# A minibinder on the aromatic face of an ArsR family regulator

A tryptophan, flanked by phenylalanines and acidic residues, lies at the centre of the largely helical site examined here. It belongs to the target, a bacterial ArsR family transcriptional regulator, which is paired with an 83-residue, three-helix minibinder.

Target sequence: MQRTLLTLAEPNRFNIVELLKKGPKSVGDIVQALGISQPHVSRHLRILSEVGIVSSRREAQLRIYSLEAGPFQELDEWFDSFSVLWEERFDQFETYMLDYKKKEEL

Starting binder: DPEDYLRRIFAGFSRGFKRFFARKLLSQAKERIRRLARETGEITPEEIARIYAEPLKEILIDIFGLSEDDAEELIREFVEELS

Backbone model:
Amino acid sequence: MQRTLLTLAEPNRFNIVELLKKGPKSVGDIVQALGISQPHVSRHLRILSEVGIVSSRREAQLRIYSLEAGPFQELDEWFDSFSVLWEERFDQFETYMLDYKKKEEL
Amino acid sequence: DPEDYLRRIFAGFSRGFKRFFARKLLSQAKERIRRLARETGEITPEEIARIYAEPLKEILIDIFGLSEDDAEELIREFVEELS
Repeated sequence: MQRTLLTLAEPNRFNIVELLKKGPKSVGDIVQALGISQPHVSRHLRILSEVGIVSSRREAQLRIYSLEAGPFQELDEWFDSFSVLWEERFDQFETYMLDYKKKEEL
Repeated sequence: DPEDYLRRIFAGFSRGFKRFFARKLLSQAKERIRRLARETGEITPEEIARIYAEPLKEILIDIFGLSEDDAEELIREFVEELS
């Protein structure tokens, strides 16, 4: 999904996502781990939540954020849609390798 | 042109995001290399990886927009994983 790509292109949002891959985190945990101010972390989390990349739940008096799988499945599908391009390049590399090997045997 | 489209998209990515997708490409290459090594029976995965290294590095720099240092690091990692 293009919206997921654009949202994660911002470095702070990317770093928040990388942190959340390790497990659910509160705003305070993210602030402490990344050294980004709490207002900025909260703004990034709101943006991430609006596009569905993260979700939150209340646990006692803390709001805990977690990754959602759907947007990352969409990213995988987007990148995989270029598989023909990469396979064409790999076919070229294979041809070069086989020609190189034939020359060595002569 | 799919390569020009990707260059434009990757130009907007953070360094971390460029590296994330570079690792995905290299994973696809590893899978392909292991299959090729089995099919030929004469060339090890490591040997194929060393031949692929420079062309793959060029893709990482040209299309993904990685620095030469980042691309070299990822290629070194890729070759070591196939050793």

Every structure and every statement about binding comes from computation, not measurement. Each mutant is built on, and compared with, the best design so far, called the working design. Substitutions always refer to the binder.

## The contact faces of helices 2 and 3

F17A+L25F+I51M+Y52F likely makes the binder tighter than the starting design, by prediction, and becomes the working design. In helix 2, A17 keeps target F14 but gives up L5, L8 and L75, while F25 adds target F79 to W86 and F90. In helix 3, M51 trades target Y96 for Y100, and F52 extends from target F93 to E94 and M97. Broader aromatic packing may outweigh the loss at position 17, though no substitution is isolated.

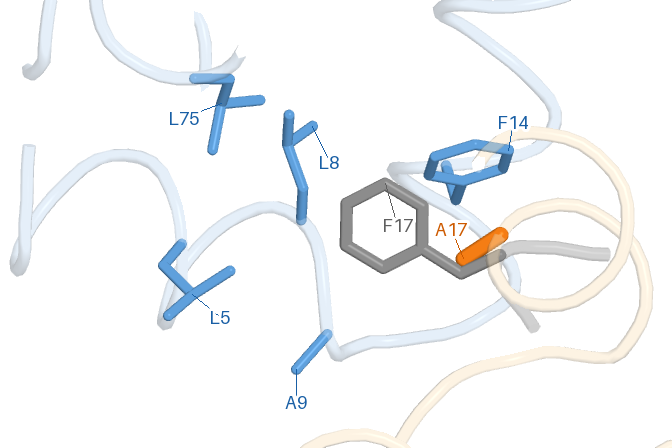
F17A beside target L5, L8, A9, F14 and L75, with the old side chain gray, the new one orange and target residues blue. The close-ups each come from a single predicted structure, whose polar contacts are dashed; only those that persist from model to model count as bonds in the text.

With F13L+T40E, the binder appears in the model to bind more tightly, and both substitutions are kept. In the loop after helix 1, L13 retains target A9 but leaves L5, which binder F21 now contacts. E40, in helix 2, grazes target L98, where threonine had no stable partner. These small shifts do not clearly explain the gain.

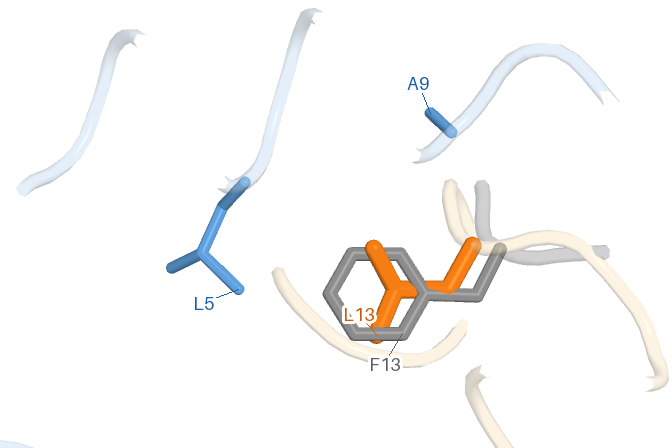
F13L with target L5 and A9.

If F20D+A29F+M51I+F64W were made, predicted binding would probably be compromised, so the working design stays. In helix 2, D20 forms a salt bridge with target K21 but lies near the like-charged E18, and F29 adds target F93 to F90. In helix 3, I51 adds target Y96, and W64 keeps target F79 and W86. Elsewhere, binder P2, F10 and L13 lose contacts, suggesting that added bulk shifts the fit.

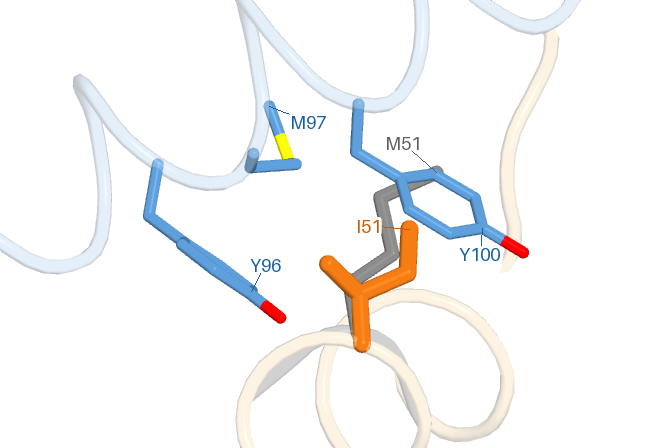
M51I with target Y96, M97 and Y100.

## The edges of the interface

P2D+F20A likely yields a tighter binder in the prediction and is carried forward. At the start of helix 1, D2 keeps target F82 and releases L85. A20 drops the phenylalanine's glancing contact with target K21, while binder K24 gains a salt bridge to target D80. That bridge may help, as may aspartate's general suitability for a helix N-terminus.

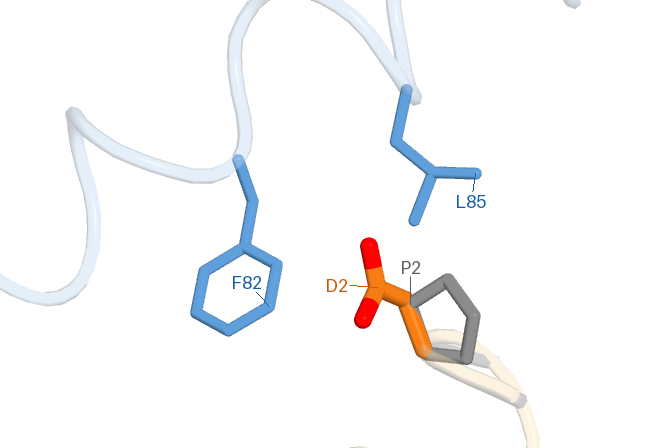
P2D with target F82 and L85.

With S27G+E42D, the binder appears to bind about as tightly in the model, and the working design is unchanged. Position 27, in helix 2, has no lasting target contact either way. In the following loop, D42 gains a salt bridge to target K101 but sits near E105. This repulsion, and the loss of binder K24's bridge to target D80, may offset the gain.

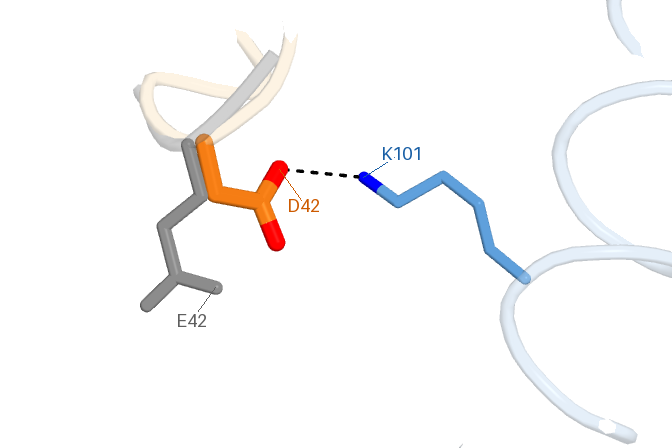
E42D with target K101.

## The hydrophobic surface and adjoining loops

If F10L+F52Y were made, computed binding would probably weaken, and neither substitution is kept. F10, in helix 1, rests on target W78 and F79, whereas leucine holds neither. Y52 keeps target F93 and M97 and adds a hydrogen bond to the backbone of E94. Lost aromatic packing is a plausible cause, although binder Q28 also leaves target S83.

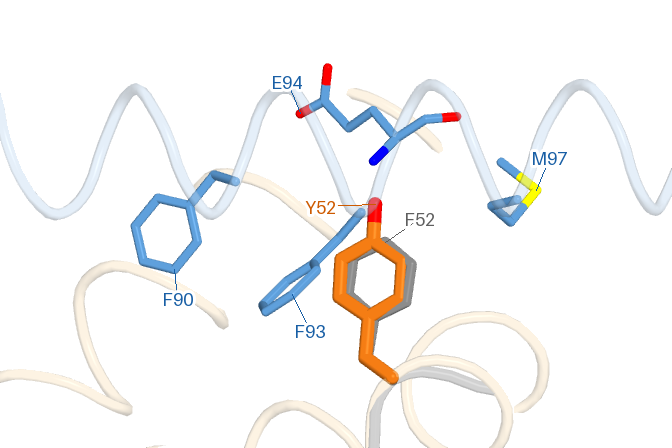
F52Y with target F90, F93, E94 and M97.

L13P+S14V+G16R+K24A likely makes a far looser binder, as predicted, and is set aside. No reliable complex emerges, so only the former contacts can be read. In the loop, L13 touches target L5, and S14 hydrogen-bonds to the backbone of target L8. In helix 2, G16 brushes target F14, and K24 pairs with target D76 and D80. Valine and alanine cannot supply those polar side-chain interactions, and proline may distort the loop.

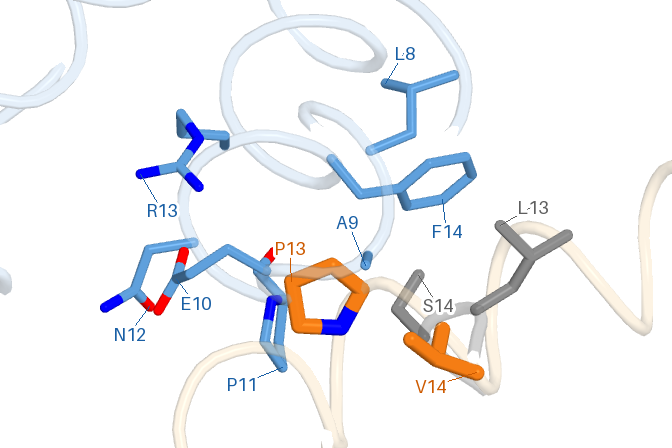
S14V and L13P, overlaid on the earlier design's pose, with target residues L8 to F14.

With E3Y+A17I, the modelled binder appears to hold the target less tightly, and the pair is dropped. In helix 1, Y3 keeps target L85 but cannot replace glutamate's salt bridge to R89. I17 adds target L8 to F14, yet binder F10, S14 and I63 each lose contact with part of the site. Either the missing charge or crowding at position 17 could be responsible.

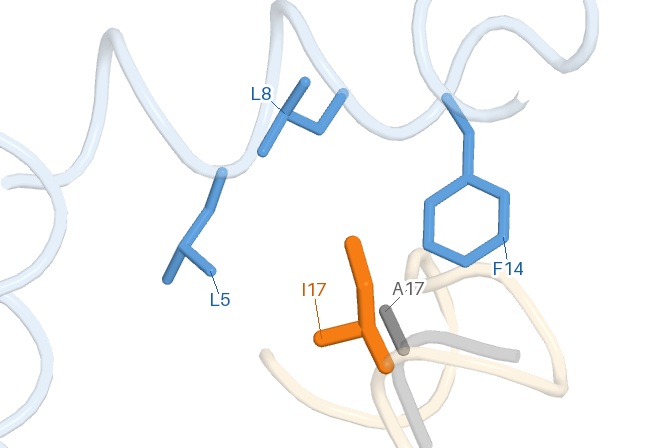
A17I with target L5, L8 and F14.

If F52Y+F64K were made, predicted binding would probably be severely compromised, so the working design stands. The mutant cannot be placed on the target with confidence. Both original rings lie in helix 3, F52 against target F93 and M97, and F64 against target F79 and W86. Because F52Y earlier accompanied a milder loss, suspicion falls on the charge introduced into a hydrophobic contact at position 64.

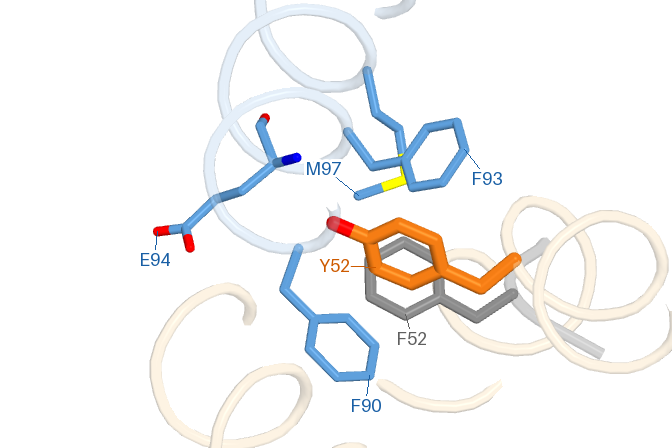
F52Y beside target F90, F93, E94 and M97.

F10M+L36F likely gives a much looser binder in the calculation and is not retained. M10 holds target F79 but loses W78. In helix 2, F36 adds target L98 to E94 and M97, while binder Q28 moves from target S83 toward D80 and W86. As with leucine, position 10 may miss its flat ring, although the bulkier F36 could also contribute.

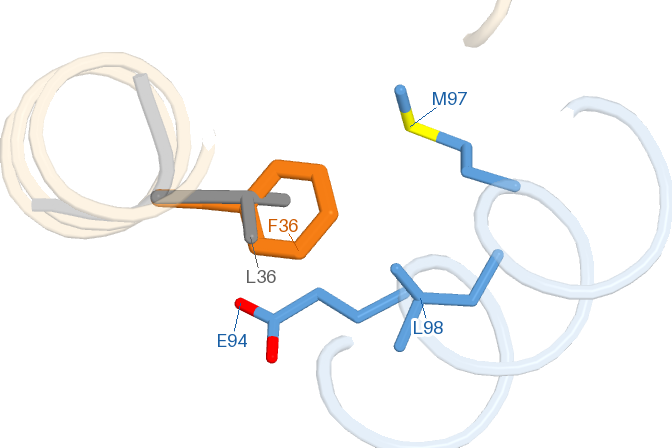
L36F with target E94, M97 and L98.

With I43V+F64A, the binder appears to bind far less tightly in the prediction, and the mutant is discarded. Its placement is too uncertain to assign contacts. Loop residue I43 only skims target M97 and K101, so the likelier cause is removal of the F64 ring from target F79 and W86.

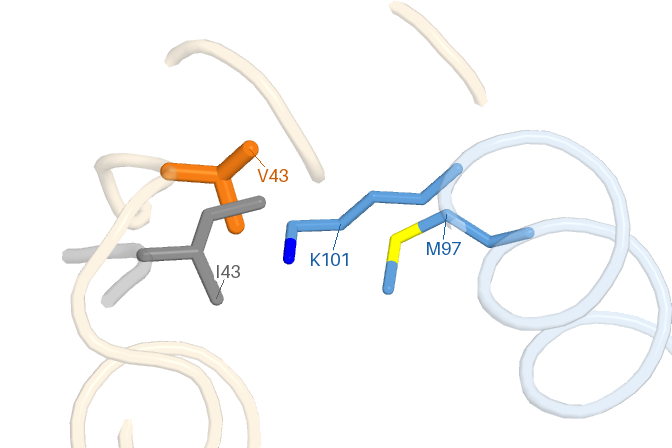
I43V with target M97 and K101.

## The middle of helix 2

If L13F+Q28K+F52I+L56V were made, modelled binding would probably suffer, and the working design remains. Q28 hydrogen-bonds to target S83 and E87; lysine exchanges these bonds for a salt bridge to D80, while still lying on W86 and F90. F13 adds target A9 to L5, and the smaller I52 and V56 of helix 3 keep their partners, including target F93. The lost hydrogen bonds or thinner packing may explain the decline.

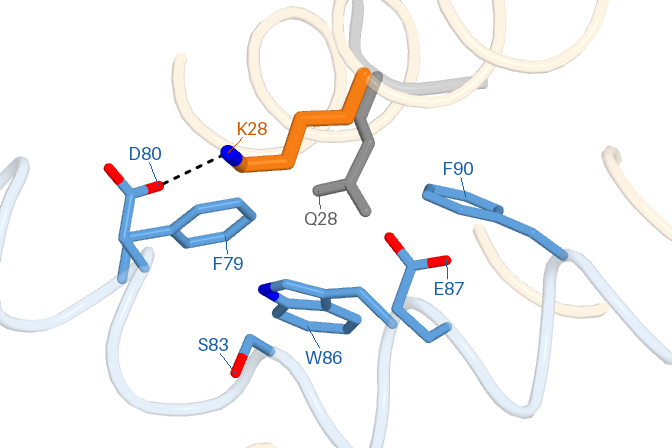
Q28K with target F79, D80, S83, W86, E87 and F90.

F25W+R35S likely loosens predicted binding and is not adopted. W25 meets the same target residues as phenylalanine, F79, W86 and F90, but S35 loses arginine's salt bridge to target E87. Binder Q28 again leaves target S83, perhaps displaced by the larger ring.

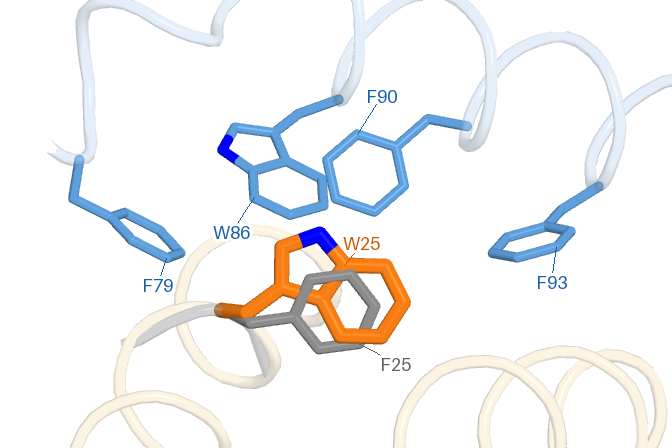
F25W with target F79, W86, F90 and F93.

With F21H+R35K, the binder appears to bind much less tightly in the model, and both are rejected. F21 spans target L5, W78 and F79, whereas the smaller, more polar histidine keeps only F79. K35 fails to hold target E87 despite its charge, and binder L6 and F10 lose target W78. The hydrophobic cluster around that tryptophan seems to come apart.

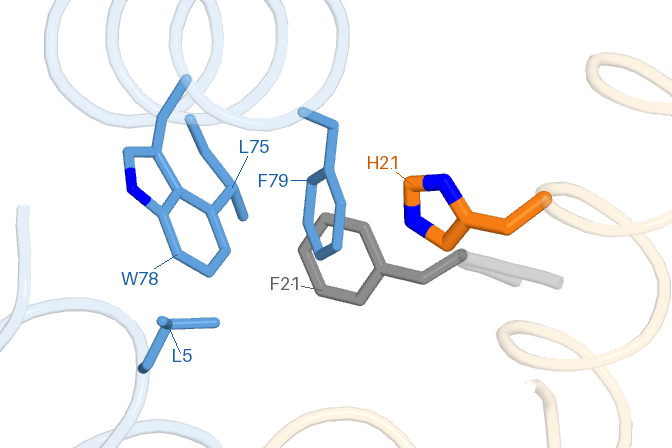
F21H with target L5, L75, W78 and F79.

If F10K+Q28I were made, computed binding would probably be greatly compromised, so neither is carried forward. The model finds no dependable arrangement. Lysine puts a charge where F10 meets target W78 and F79, and isoleucine cannot make Q28's side-chain hydrogen bonds to target S83 and E87. Either could account for the loss.

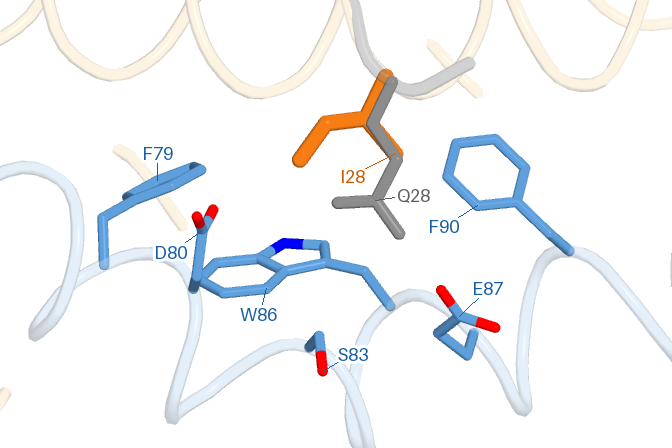
Q28I with target F79, D80, S83, W86, E87 and F90.

L6F+F21Y+R32Y+E40D likely produces a far looser binder by prediction, leaving the working design in place. F6, in helix 1, adds target F79, but Y21 trades target L5 and W78 for L75, and D40 loses target L98. R32 forms salt bridges with target E87, D91 and E94; tyrosine offers only neutral hydrogen bonds and packing there. Lost charge pairing and the disturbed cluster around target W78 are both plausible causes.

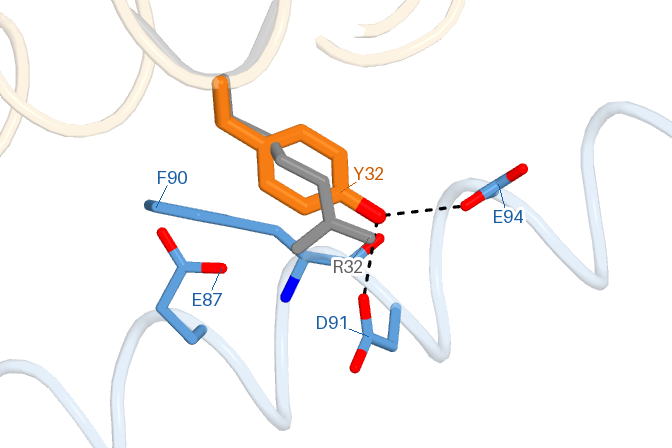
R32Y with target E87, F90, D91 and E94.

With L13K+R32K, the binder appears to bind far less tightly in the computation, and the pair is not kept. K32 preserves the salt bridges and the contact with target F90, though it no longer packs against D91. K13 brings a charge beside target L5 and A9. Binder F10 loses target F79, and Q28 loosens at target S83, but the contacts do not fully explain so large a fall.

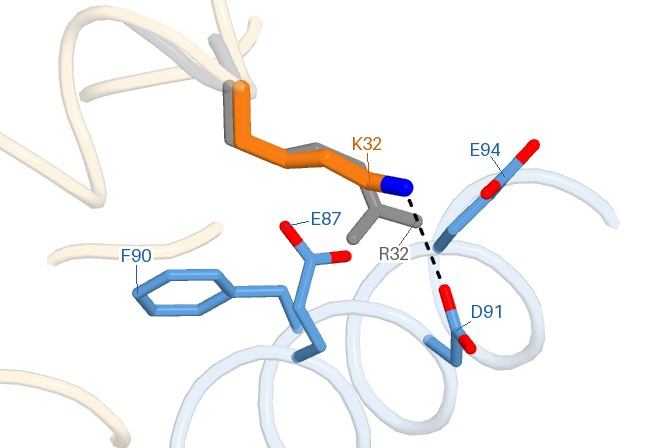
R32K with target E87, F90, D91 and E94.

## The interface as a whole

The best design combines P2D+F13L+F17A+F20A+L25F+T40E+I51M+Y52F. It has a confidently modelled interface and is predicted to bind far more tightly than the starting binder.

Final binder: DDEDYLRRIFAGLSRGAKRAFARKFLSQAKERIRRLAREEGEITPEEIARMFAEPLKEILIDIFGLSEDDAEELIREFVEELS

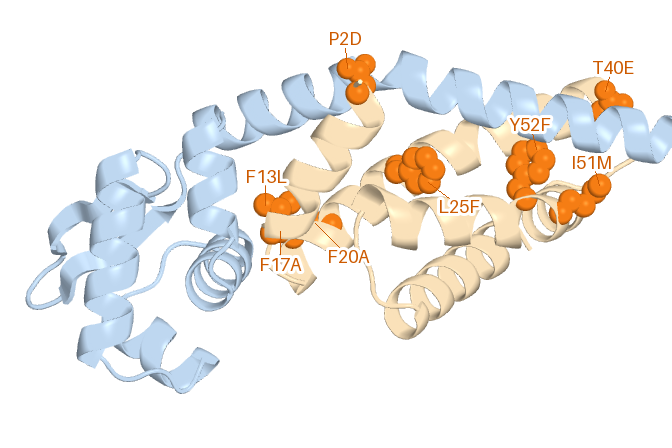
The final complex, with the target pale blue, the binder pale orange and side chains that differ from the start as orange spheres.

Since substitutions always come in groups, preferences at single positions are inferences. The predictions favor phenylalanine at binder positions 10, 21, 25 and 64, covering target W78, F79, W86 and F90, and at position 52, against target F93 and M97. Leucine suits position 13, and alanine suits 17 and 20.

Around this hydrophobic core, the predictions favor matched polar partners: binder K24 for target D76 and D80, R32 and R35 for the acidic patch of target E87, D91 and E94, and E3 for target R89. Binder S14 and Q28 supply hydrogen bonds to target L8 and S83, respectively. The models disfavor shrinking or charging positions 10 and 64, placing polar rings at 21, and replacing either arginine, even with lysine. Extra bulk and new peripheral salt bridges bring no reliable predicted gain.